Engineer: The target is the GRAM domain-containing protein from Actinomycetes.

Target sequence: MKQPKTQLGAGETLLERWGANRTQSDQRAVGGHLYLTDQRLLFEPHRFDASLSGRGASVLLHDITDVVRVPRDLKHFFGGGLRARLGVVTARGTHLFVVNDLAGKARRILEERDRSRSSG

Starting binder: SKSKEEDRKILKKGLKYLARTLKNKLGISDKIIKETQKIVAFAFLNNYPFHVNPQIDKKGKAKVYVSVYKD

Folding the sequences together gives this model.
């Protein structure tokens, strides 16, 4: 499995790598990869979008309060709204991603969050 | 199924919204709009993640970038 460019922490294990678009604003989506580790979700933009001010994101599993399906929203077409989006809910806000197999990925993220909580 | 019919309806609306925005707000040529619409339709119908990124450079010229991921 291809590794993220971001340095993982000591003992952090990479579990999944998914192609994804992250909503950066209502009118901007950023392409890249969404990584699931045993500690966090990590979004890395591909180099082209990073060169156009595309930003990464890092969300600790512990901080995830829910993972939900966000319905299509045509008004946010350029933010990825033509497709339903994976919503990763935190106290600081919701991260939105366009991914394939949204329901399966939502379950996978919640399973790892629950595993991380029970191991603590 | 009904989900696939709904997808086709939203795609038609999305392509129309895309064209109006690119033309009316950014002055993008009809040729580029049609090419962009074809790529979006291809990606959407094949369930490839994609995004359309219109940009305005420092000279005020509008450009359209389209990314498709075939994971």
């Amino acid at each position: 499995m291809k590794q993220p460019k971001t340095q993982l922490g000591a003992g952090e294990t990479l579990l999944e790598r998914w192609g994804a678009n992250r909503t950066q604003s209502d009118q901007r989506a950023v392409g890249g990869h969404l990584y699931l580790t045993d500690q966090r979700l990590l979004f890395e933009p591909h180099r082209f979008d990073a060169s156009l001010s595309g930003r990464g994101a890092s969300v600790l599993l512990h901080d995830i309060t829910d993972v939900v399906r966000v319905p299509r929203d045509l008004k946010h077409f350029f933010g990825g709204g033509l497709r339903a989006r994976l919503g990763v809910v935190t106290a600081r806000g919701t991260h939105l991603f366009v991914v394939n197999d949204l329901a399966g990925k939502a379950r996978r993220i919640l399973e790892e969050r629950d595993r991380s909580r029970s191991s603590g | 199924s009904k989900s696939k019919e709904e997808d086709r309806k939203i795609l038609k609306k999305g392509l129309k919204y895309l064209a109006r925005t690119l033309k009316n707000k950014l002055g993008i040529s009809d040729k580029i709009i049609k090419e962009t619409q074809k790529i979006v339709a291809f990606a959407f119908l094949n369930n490839y993640p994609f995004h359309v990124n219109p940009q305005i450079d420092k000279k005020g010229k509008a450009k359209v970038y389209v990314s498709v991921y075939k994971d």

Every structure and binding effect discussed here is a computer prediction, and none has been measured. The first step puts glutamate in place of Asp7 and isoleucine in place of Phe44. Does this pair weaken binding?

Analyst: Yes, predicted binding becomes far weaker, so the starting design remains the current lead. In it, Asp7 on the binder's first helix forms a salt bridge with the target's Arg72, and Phe44 on the second helix lies against the target's Leu82 and Arg83. With both mutations, the model can no longer place the binder reliably. Glutamate keeps the negative charge, while isoleucine gives up an aromatic ring, which may matter more. This step alone can't separate the two.

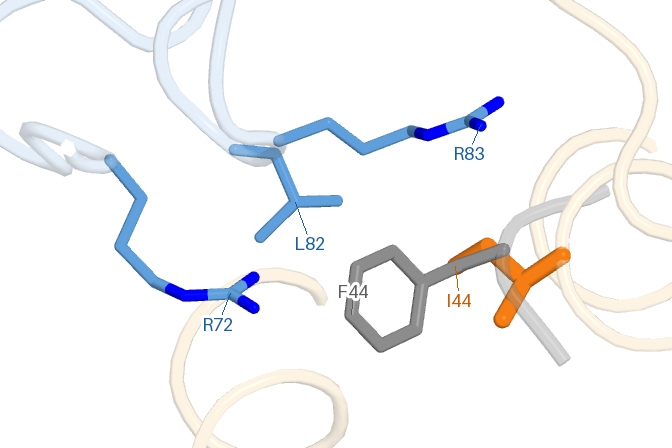
Isoleucine in place of Phe44, with the old side chain in gray, the new one in orange, and the target's Arg72, Leu82 and Arg83 in blue. Throughout, dashed lines are the polar contacts of just the one model drawn; only those that persist from model to model count as bonds in the text.

Engineer: Next, isoleucine in place of Val52. Is this variant likely to gain or lose affinity for the target?

Analyst: Likely to lose affinity, and the predicted loss is large. The current lead stays. Val52 sits on the binder's first strand, against the target's Phe77 and Phe78. Isoleucine touches the same pair, and Ile10 even picks up the target's Leu74. Elsewhere, Asn53 loses Arg28 and Tyr65 loses Leu52. The added bulk may be poorly tolerated, but these contacts don't really explain so big a drop.

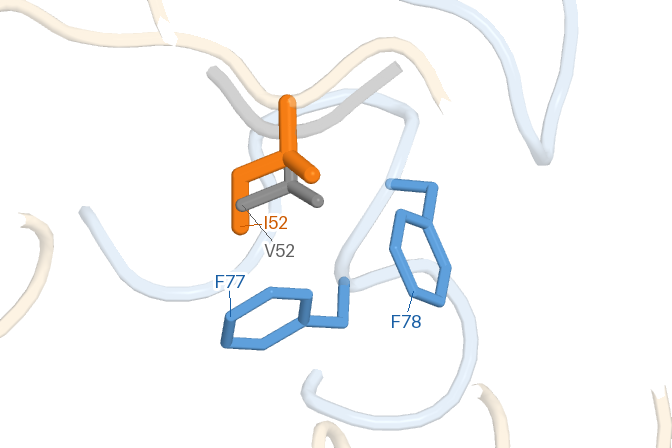
Isoleucine in place of Val52, beside the target's Phe77 and Phe78.

Engineer: Now arginine in place of Tyr65. Does the binder bind the target better with it?

Analyst: No, worse, and by a wide margin in the predictions, so it is not kept. Tyr65, on the binder's second strand, covers the target's Phe48 and Leu52. Arginine holds on to Phe48 and forms a salt bridge with the target's Asp49, but loses Leu52. Asn53 also lets go of Arg28. A charged side chain probably suits this greasy patch less well than an aromatic one, and the new salt bridge doesn't appear to make up for it.

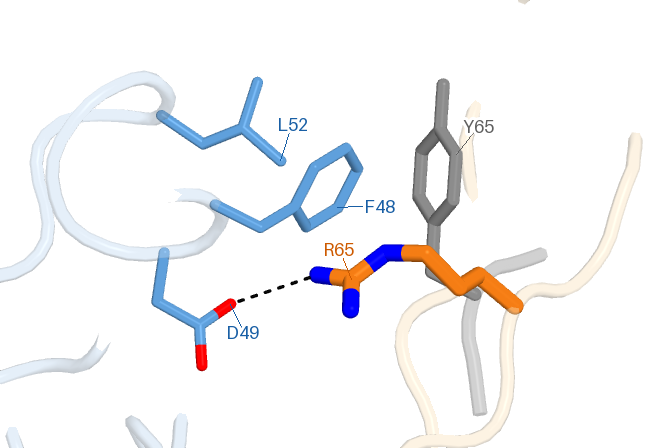
Arginine in place of Tyr65, near the target's Phe48, Asp49 and Leu52.

Engineer: The following step combines glutamate in place of Asp7 with histidine in place of Tyr69. What is your best estimate: does the pair strengthen, weaken or preserve binding?

Analyst: Preserves it, by this computed estimate, and the current lead is unchanged. Glu7 keeps the salt bridge with Arg72. Tyr69, on the second strand, touches the target's Asn21, Gly31 and His46 and hydrogen-bonds to His46. His69 keeps that bond, adds others to the backbone of Ala20 and Gly32, and rests on Gly19, Gly32 and His46. Both residues can hydrogen-bond, which may be why the swap is tolerated. As glutamate at 7 does no visible harm here, isoleucine at 44 looks the likelier culprit in the first step.

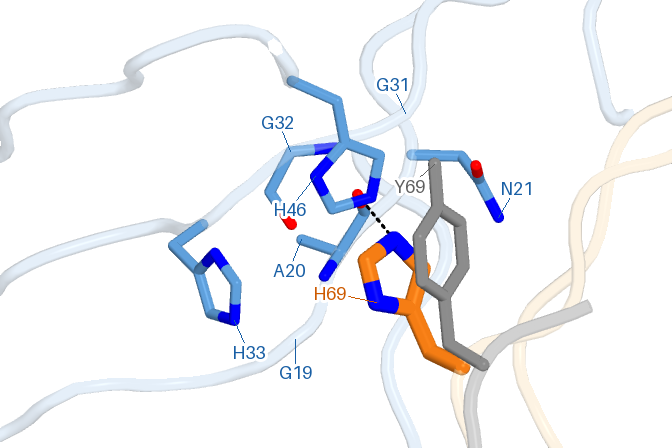
Histidine in place of Tyr69, with the target's Gly19, Ala20, Asn21, Gly31, Gly32, His33 and His46.

Engineer: Then aspartate in place of Tyr48, together with leucine in place of Phe50. What would you expect these mutations to do to the strength of binding, if anything?

Analyst: Probably weaken it; the predicted loss is clear, though not among the largest. Neither mutation is kept. Tyr48, in a loop, only grazes the target's Arg83, and aspartate finds no lasting partner. Phe50, on the first strand, presses on Leu82 while its backbone hydrogen-bonds to Asn21. Leucine keeps the backbone bond but loses Leu82, perhaps because it is smaller. Tyr69 trades its bond with His46 for one with Asp49, and Asp71 gains a salt bridge with Lys105. The two mutations can't be told apart.

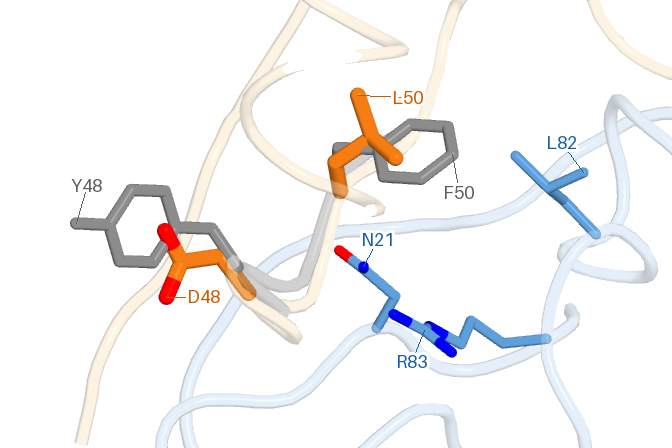
Leucine in place of Phe50 and aspartate in place of Tyr48, near the target's Asn21, Leu82 and Arg83.

Engineer: Leucine in place of Phe44 comes next, on its own. Does it weaken binding?

Analyst: Yes, it does, and the predicted loss is again large. The current lead still has Phe44 against Leu82 and Arg83. With leucine there, the model loses its grip on where the binder sits. This time nothing else changes, so the loss belongs to position 44. Leucine and isoleucine are both greasy but not aromatic, which suggests that the ring itself is needed.

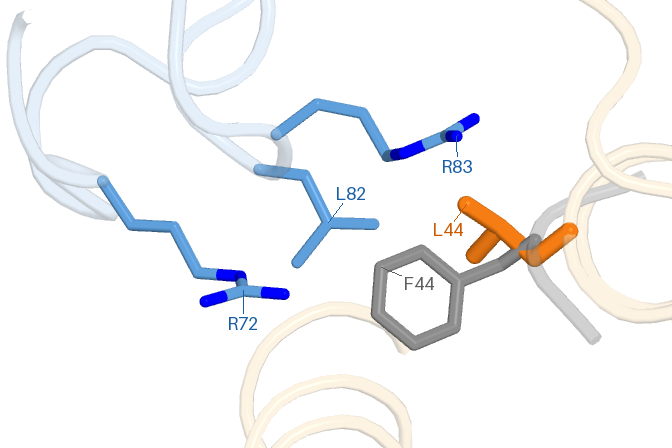
Leucine in place of Phe44, with the target's Arg72, Leu82 and Arg83.

Engineer: Consider arginine in place of Leu18 and tyrosine in place of Phe50. Is this variant likely to gain or lose affinity?

Analyst: Likely to lose affinity, by a large predicted margin, so both are dropped. Leu18, on the first helix, lies against the target's Phe77 and Phe78, and Phe50 against Leu82. With both changed, the model finds no dependable placement. A positive charge facing two phenylalanines is a plausible cause, but tyrosine's share is unknown.

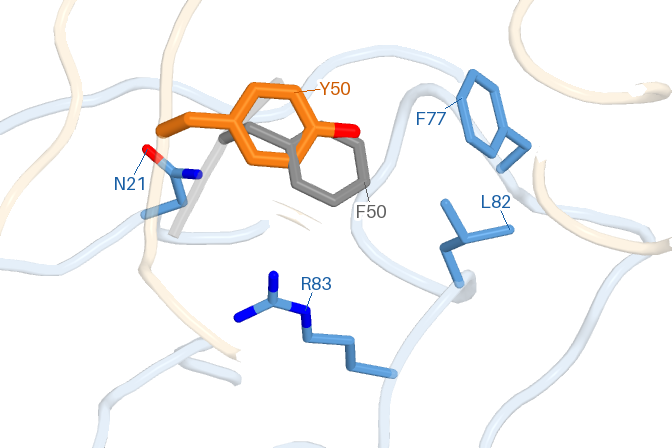
Tyrosine in place of Phe50, near the target's Asn21, Phe77, Leu82 and Arg83.

Engineer: Now phenylalanine in place of Ile10 and methionine in place of Leu18. Does the binder bind the target better with them?

Analyst: Yes, better, according to the predictions, and both mutations carry forward into the new current lead. Ile10, on the first helix, touches only Arg72. Phe10 reaches Arg72, Leu74 and Leu82. Met18 keeps its place against Phe77 and Phe78, while Pro49 loses the target's Asn100. The larger aromatic side chain at 10 may cover more greasy surface, but the two mutations were not tested apart.

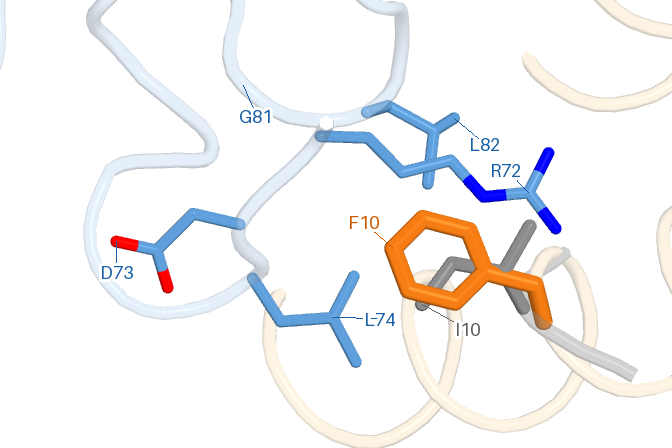
Phenylalanine in place of Ile10, with the target's Arg72, Asp73, Leu74, Gly81 and Leu82.

Engineer: On that lead, leucine in place of Pro49. Does it strengthen, weaken or preserve binding, by your best estimate?

Analyst: Strengthens, by this computed estimate, and Leu49 joins the current lead. Pro49, on the first strand, makes only glancing contact with Gly19, Asn21, Arg83 and Asn100. Leu49 settles against Gly19, Ala20, Val98 and Val99, where a greasy side chain plausibly fits well. Nearby, Tyr48 gains a backbone hydrogen bond to Arg83 as Asn47 gives one up. His51 now bonds to the backbone of Gly31, losing its bond to Asn21 and its contact with Val30.

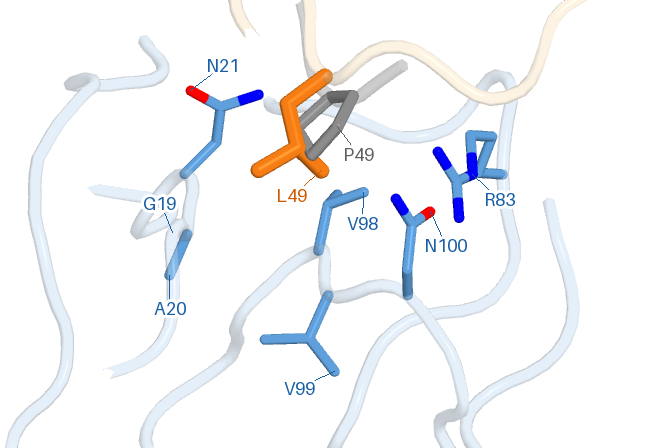
Leucine in place of Pro49, with the target's Gly19, Ala20, Asn21, Arg83, Val98, Val99 and Asn100.

Engineer: The next pair is phenylalanine in place of Leu11 and lysine in place of Pro54. What would you expect it to do to binding, if anything?

Analyst: Probably weaken it, with a clear predicted loss, so the current lead stands. Leu11, on the first helix, has only a light touch on Leu82, which phenylalanine makes firmer. Lys54, on the first strand, still rests on Phe78 as proline did. Meanwhile Phe44 and the backbone of Tyr48 both lose Arg83, and Asn53 loses Arg28, though His51 regains Val30. Those losses may outweigh the gains, but which mutation causes them is unclear.

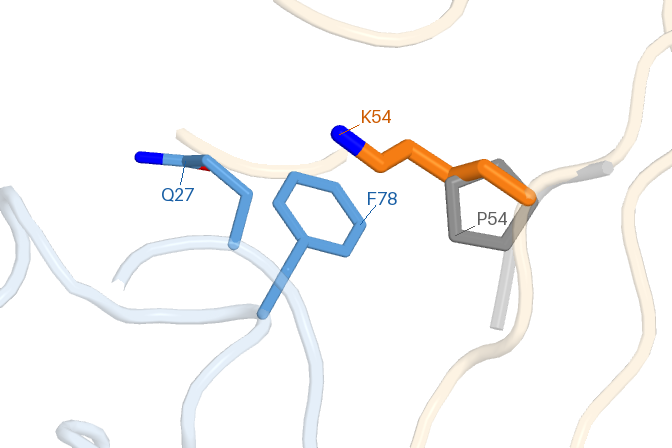
Lysine in place of Pro54, near the target's Gln27 and Phe78.

Engineer: Then lysine in place of Leu22, with histidine in place of Tyr65. Does this weaken binding?

Analyst: Yes, the predicted drop is large, and neither mutation is kept. Leu22, on the first helix, lies on Phe78, and lysine still touches it. His65 keeps Phe48 but loses Leu52, just as arginine did there. Leu49 also loses Ala20, and Asn53 loses Arg28. Placing more polar side chains at two greasy spots is a reasonable explanation, with the blame undivided.

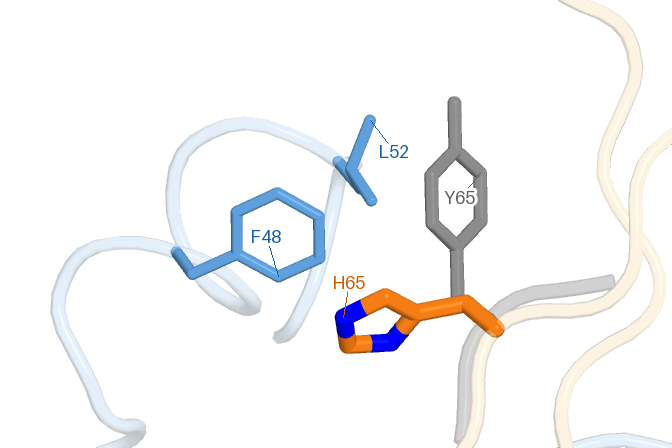
Histidine in place of Tyr65, with the target's Phe48 and Leu52.

Engineer: Methionine in place of both Leu11 and Leu49 is next. Is affinity likely to rise or fall?

Analyst: Likely neither; predicted affinity holds, and the current lead stays. Met11 touches Leu82 as lightly as leucine does. Met49 keeps Ala20, Val98 and Val99, exchanging Gly19 for Asn21. Tyr17 loses Leu74 and Tyr69 loses Gly31, with no visible cost. Methionine is greasy too, which probably explains the tie.

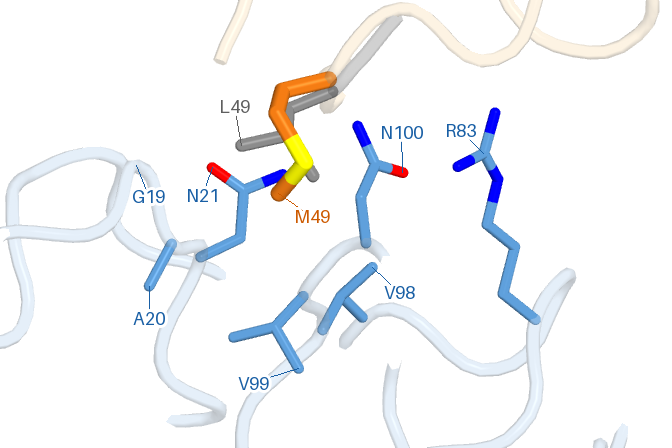
Methionine in place of Leu49, with the target's Gly19, Ala20, Asn21, Arg83, Val98, Val99 and Asn100.

Engineer: Now tryptophan in place of Leu22, alone. Does the binder bind better with it?

Analyst: No, far worse in the predictions, so Leu22 stays. Tryptophan still sits against Phe78, and His51 gains a hydrogen bond to Asn21 while losing its packing there. Tyr17 loses Leu74, and Leu49 loses Ala20. The much larger side chain may crowd the site, though the contacts alone don't account for the size of the loss.

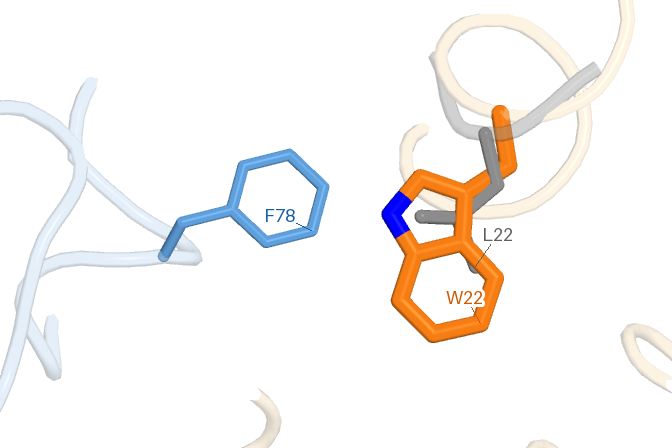
Tryptophan in place of Leu22, beside the target's Phe78.

Engineer: Serine in place of Leu49 and leucine in place of Tyr69 follow. Do they strengthen, weaken or preserve binding, by your best estimate?

Analyst: Weakens, by this computed estimate, and plainly so; the current lead is kept. Ser49 replaces the greasy contacts of Leu49 with hydrogen bonds to Asn21 and the backbone of Val98. Leu69 touches Ala20 and Gly31 but loses tyrosine's hydrogen bonds to Asn21 and the backbone of Ala20 and Gly32. Ser67 and His51 pick up new bonds, to His46 and Asn21. In effect, a greasy spot turns polar and a polar spot turns greasy, which could explain the loss, but the shares are unknown.

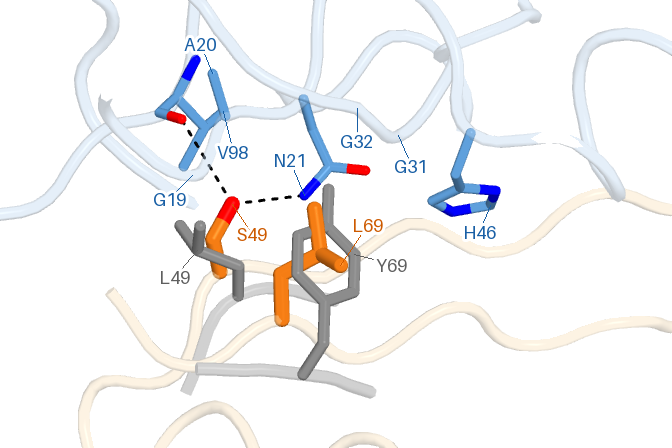
Serine in place of Leu49 and leucine in place of Tyr69, with the target's Gly19, Ala20, Asn21, Gly31, Gly32, His46 and Val98.

Engineer: Next, tyrosine in place of Phe10 and phenylalanine in place of Tyr17. What would you expect from binding, if anything changes?

Analyst: Probably nothing, on the predictions, so the current lead remains. Tyr10 keeps Arg72, Leu74 and Leu82 and adds hydrogen bonds to the backbone of Asp73 and Leu74. Phe17, also on the first helix, keeps Leu74 and Phe77. Both positions stay aromatic, which fits the even result, although the extra bonds bring no visible gain.

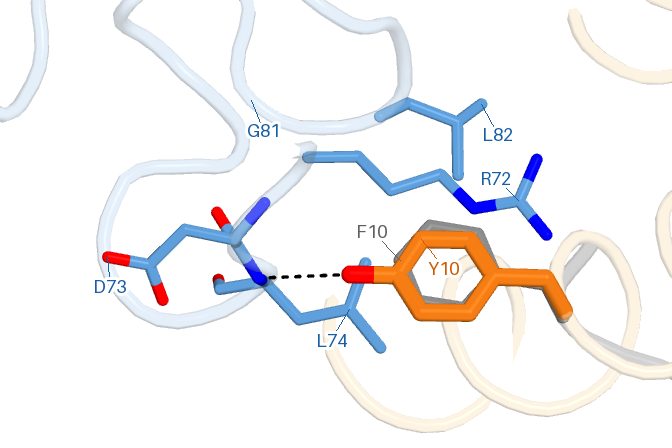
Tyrosine in place of Phe10, with the target's Arg72, Asp73, Leu74, Gly81 and Leu82.

Engineer: Then tryptophan in place of Phe50 and valine in place of Pro54. Does the pair weaken binding?

Analyst: No, predicted binding looks unaffected, and neither mutation is adopted. Trp50 keeps the backbone bond to Asn21 and the contact with Leu82, and adds Phe77. Val54 has a looser hold on Phe78 than proline. Tyr17 gains a bond to the backbone of Lys75, while Tyr69 swaps Asn21 for Asp49. Gains and losses may simply cancel.

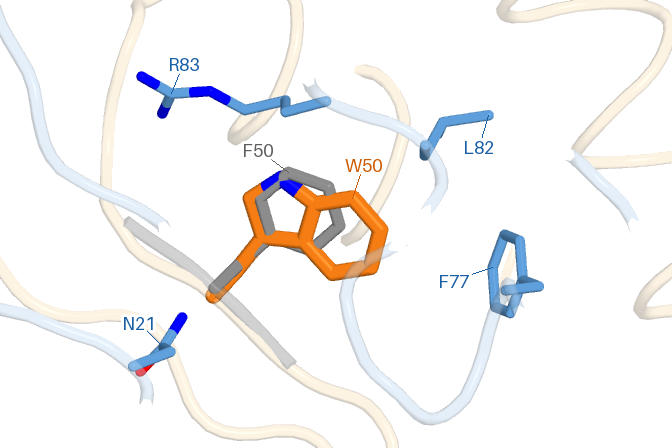
Tryptophan in place of Phe50, near the target's Asn21, Phe77, Leu82 and Arg83.

Engineer: Aspartate in place of Asn53 and glutamate in place of Asp71 now. Is affinity likely to be gained or lost?

Analyst: Likely neither; predicted affinity probably holds, and the current lead stays. Asp53, on the first strand, keeps its contact with Arg28 and adds a salt bridge to it. Glu71, near the chain's end, forms one with Lys105, where aspartate makes only light contact. The charges match well, but salt bridges at a watery surface often add little.

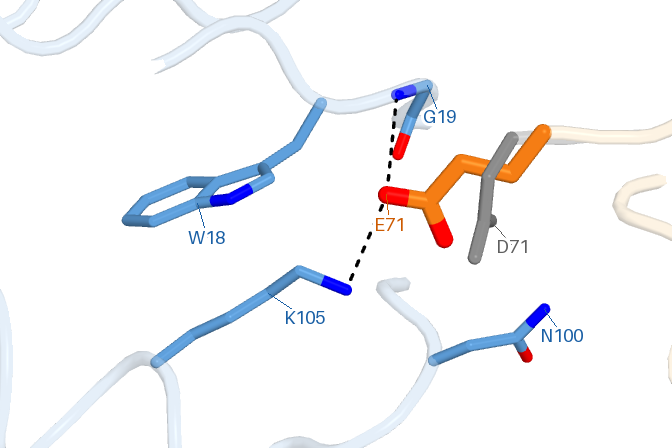
Glutamate in place of Asp71, with the target's Trp18, Gly19, Asn100 and Lys105.

Engineer: And lysine in place of Leu49 with histidine in place of Val52: does the binder bind better?

Analyst: No, far worse in the predictions, and both are rejected. Lys49 keeps Gly19, Ala20 and Val99 but loses Val98. His52 still touches Phe77 and Phe78. The backbones of Ala43 and Phe44 gain bonds to Arg83, while Asn47 loses its backbone bond to Asn100. Polar side chains in two greasy places are a likely reason, without saying which hurts more.

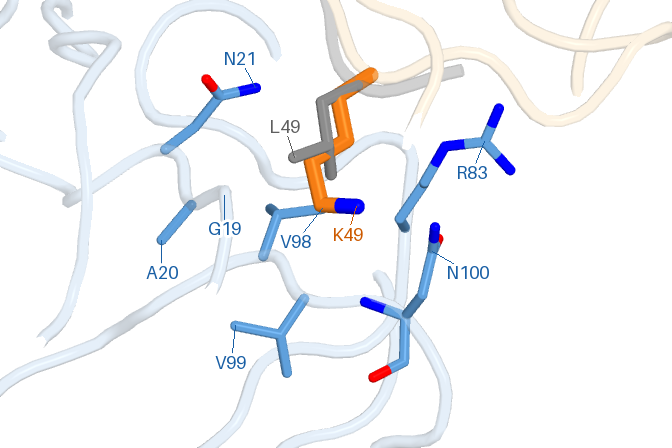
Lysine in place of Leu49, with the target's Gly19, Ala20, Asn21, Arg83, Val98, Val99 and Asn100.

Engineer: Which design finishes as the best?

Analyst: The lead carrying Phe10, Met18 and Leu49, predicted to bind far better than the starting design.

Final sequence: SKSKEEDRKFLKKGLKYMARTLKNKLGISDKIIKETQKIVAFAFLNNYLFHVNPQIDKKGKAKVYVSVYKD

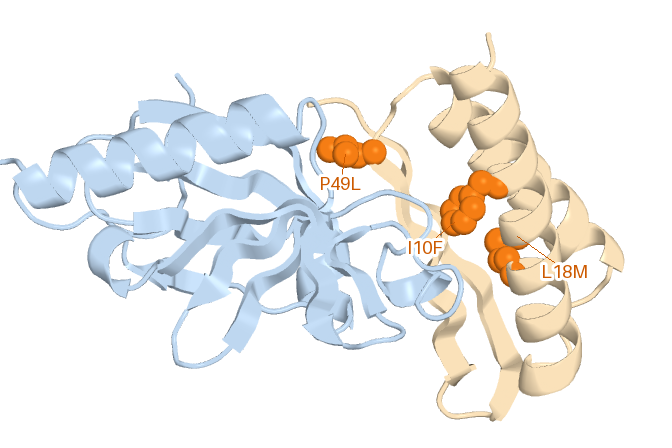
The whole final complex, with the target in pale blue, the binder in pale orange, and the side chains that differ from the start as orange spheres.

Engineer: What does this target want from a binder?

Analyst: The predictions favor a greasy, partly aromatic face with polar contacts around it. Phe44 is the firmest requirement, since neither leucine nor isoleucine replaces it against Leu82 and Arg83. Position 10 does well with phenylalanine or tyrosine over Arg72, Leu74 and Leu82.

Against Phe77 and Phe78, keep Val52 and Leu22: isoleucine at 52 and tryptophan at 22 each cost a lot alone. Leucine or methionine serves at 18, while arginine there appeared only in a failed pair. Position 49 wants a greasy side chain, leucine or methionine, beside Ala20, Val98 and Val99; the serine and lysine variants fared worse, though each had a partner mutation. Tyr65 should stay over Phe48 and Leu52, as arginine alone was costly.

At 69, a side chain that can hydrogen-bond, tyrosine or histidine, seems preferable to leucine. An acid at 7 suits Arg72, but extra salt bridges to Arg28 and Lys105 show no predicted benefit. Above all, avoid putting charge or unneeded bulk into the greasy center.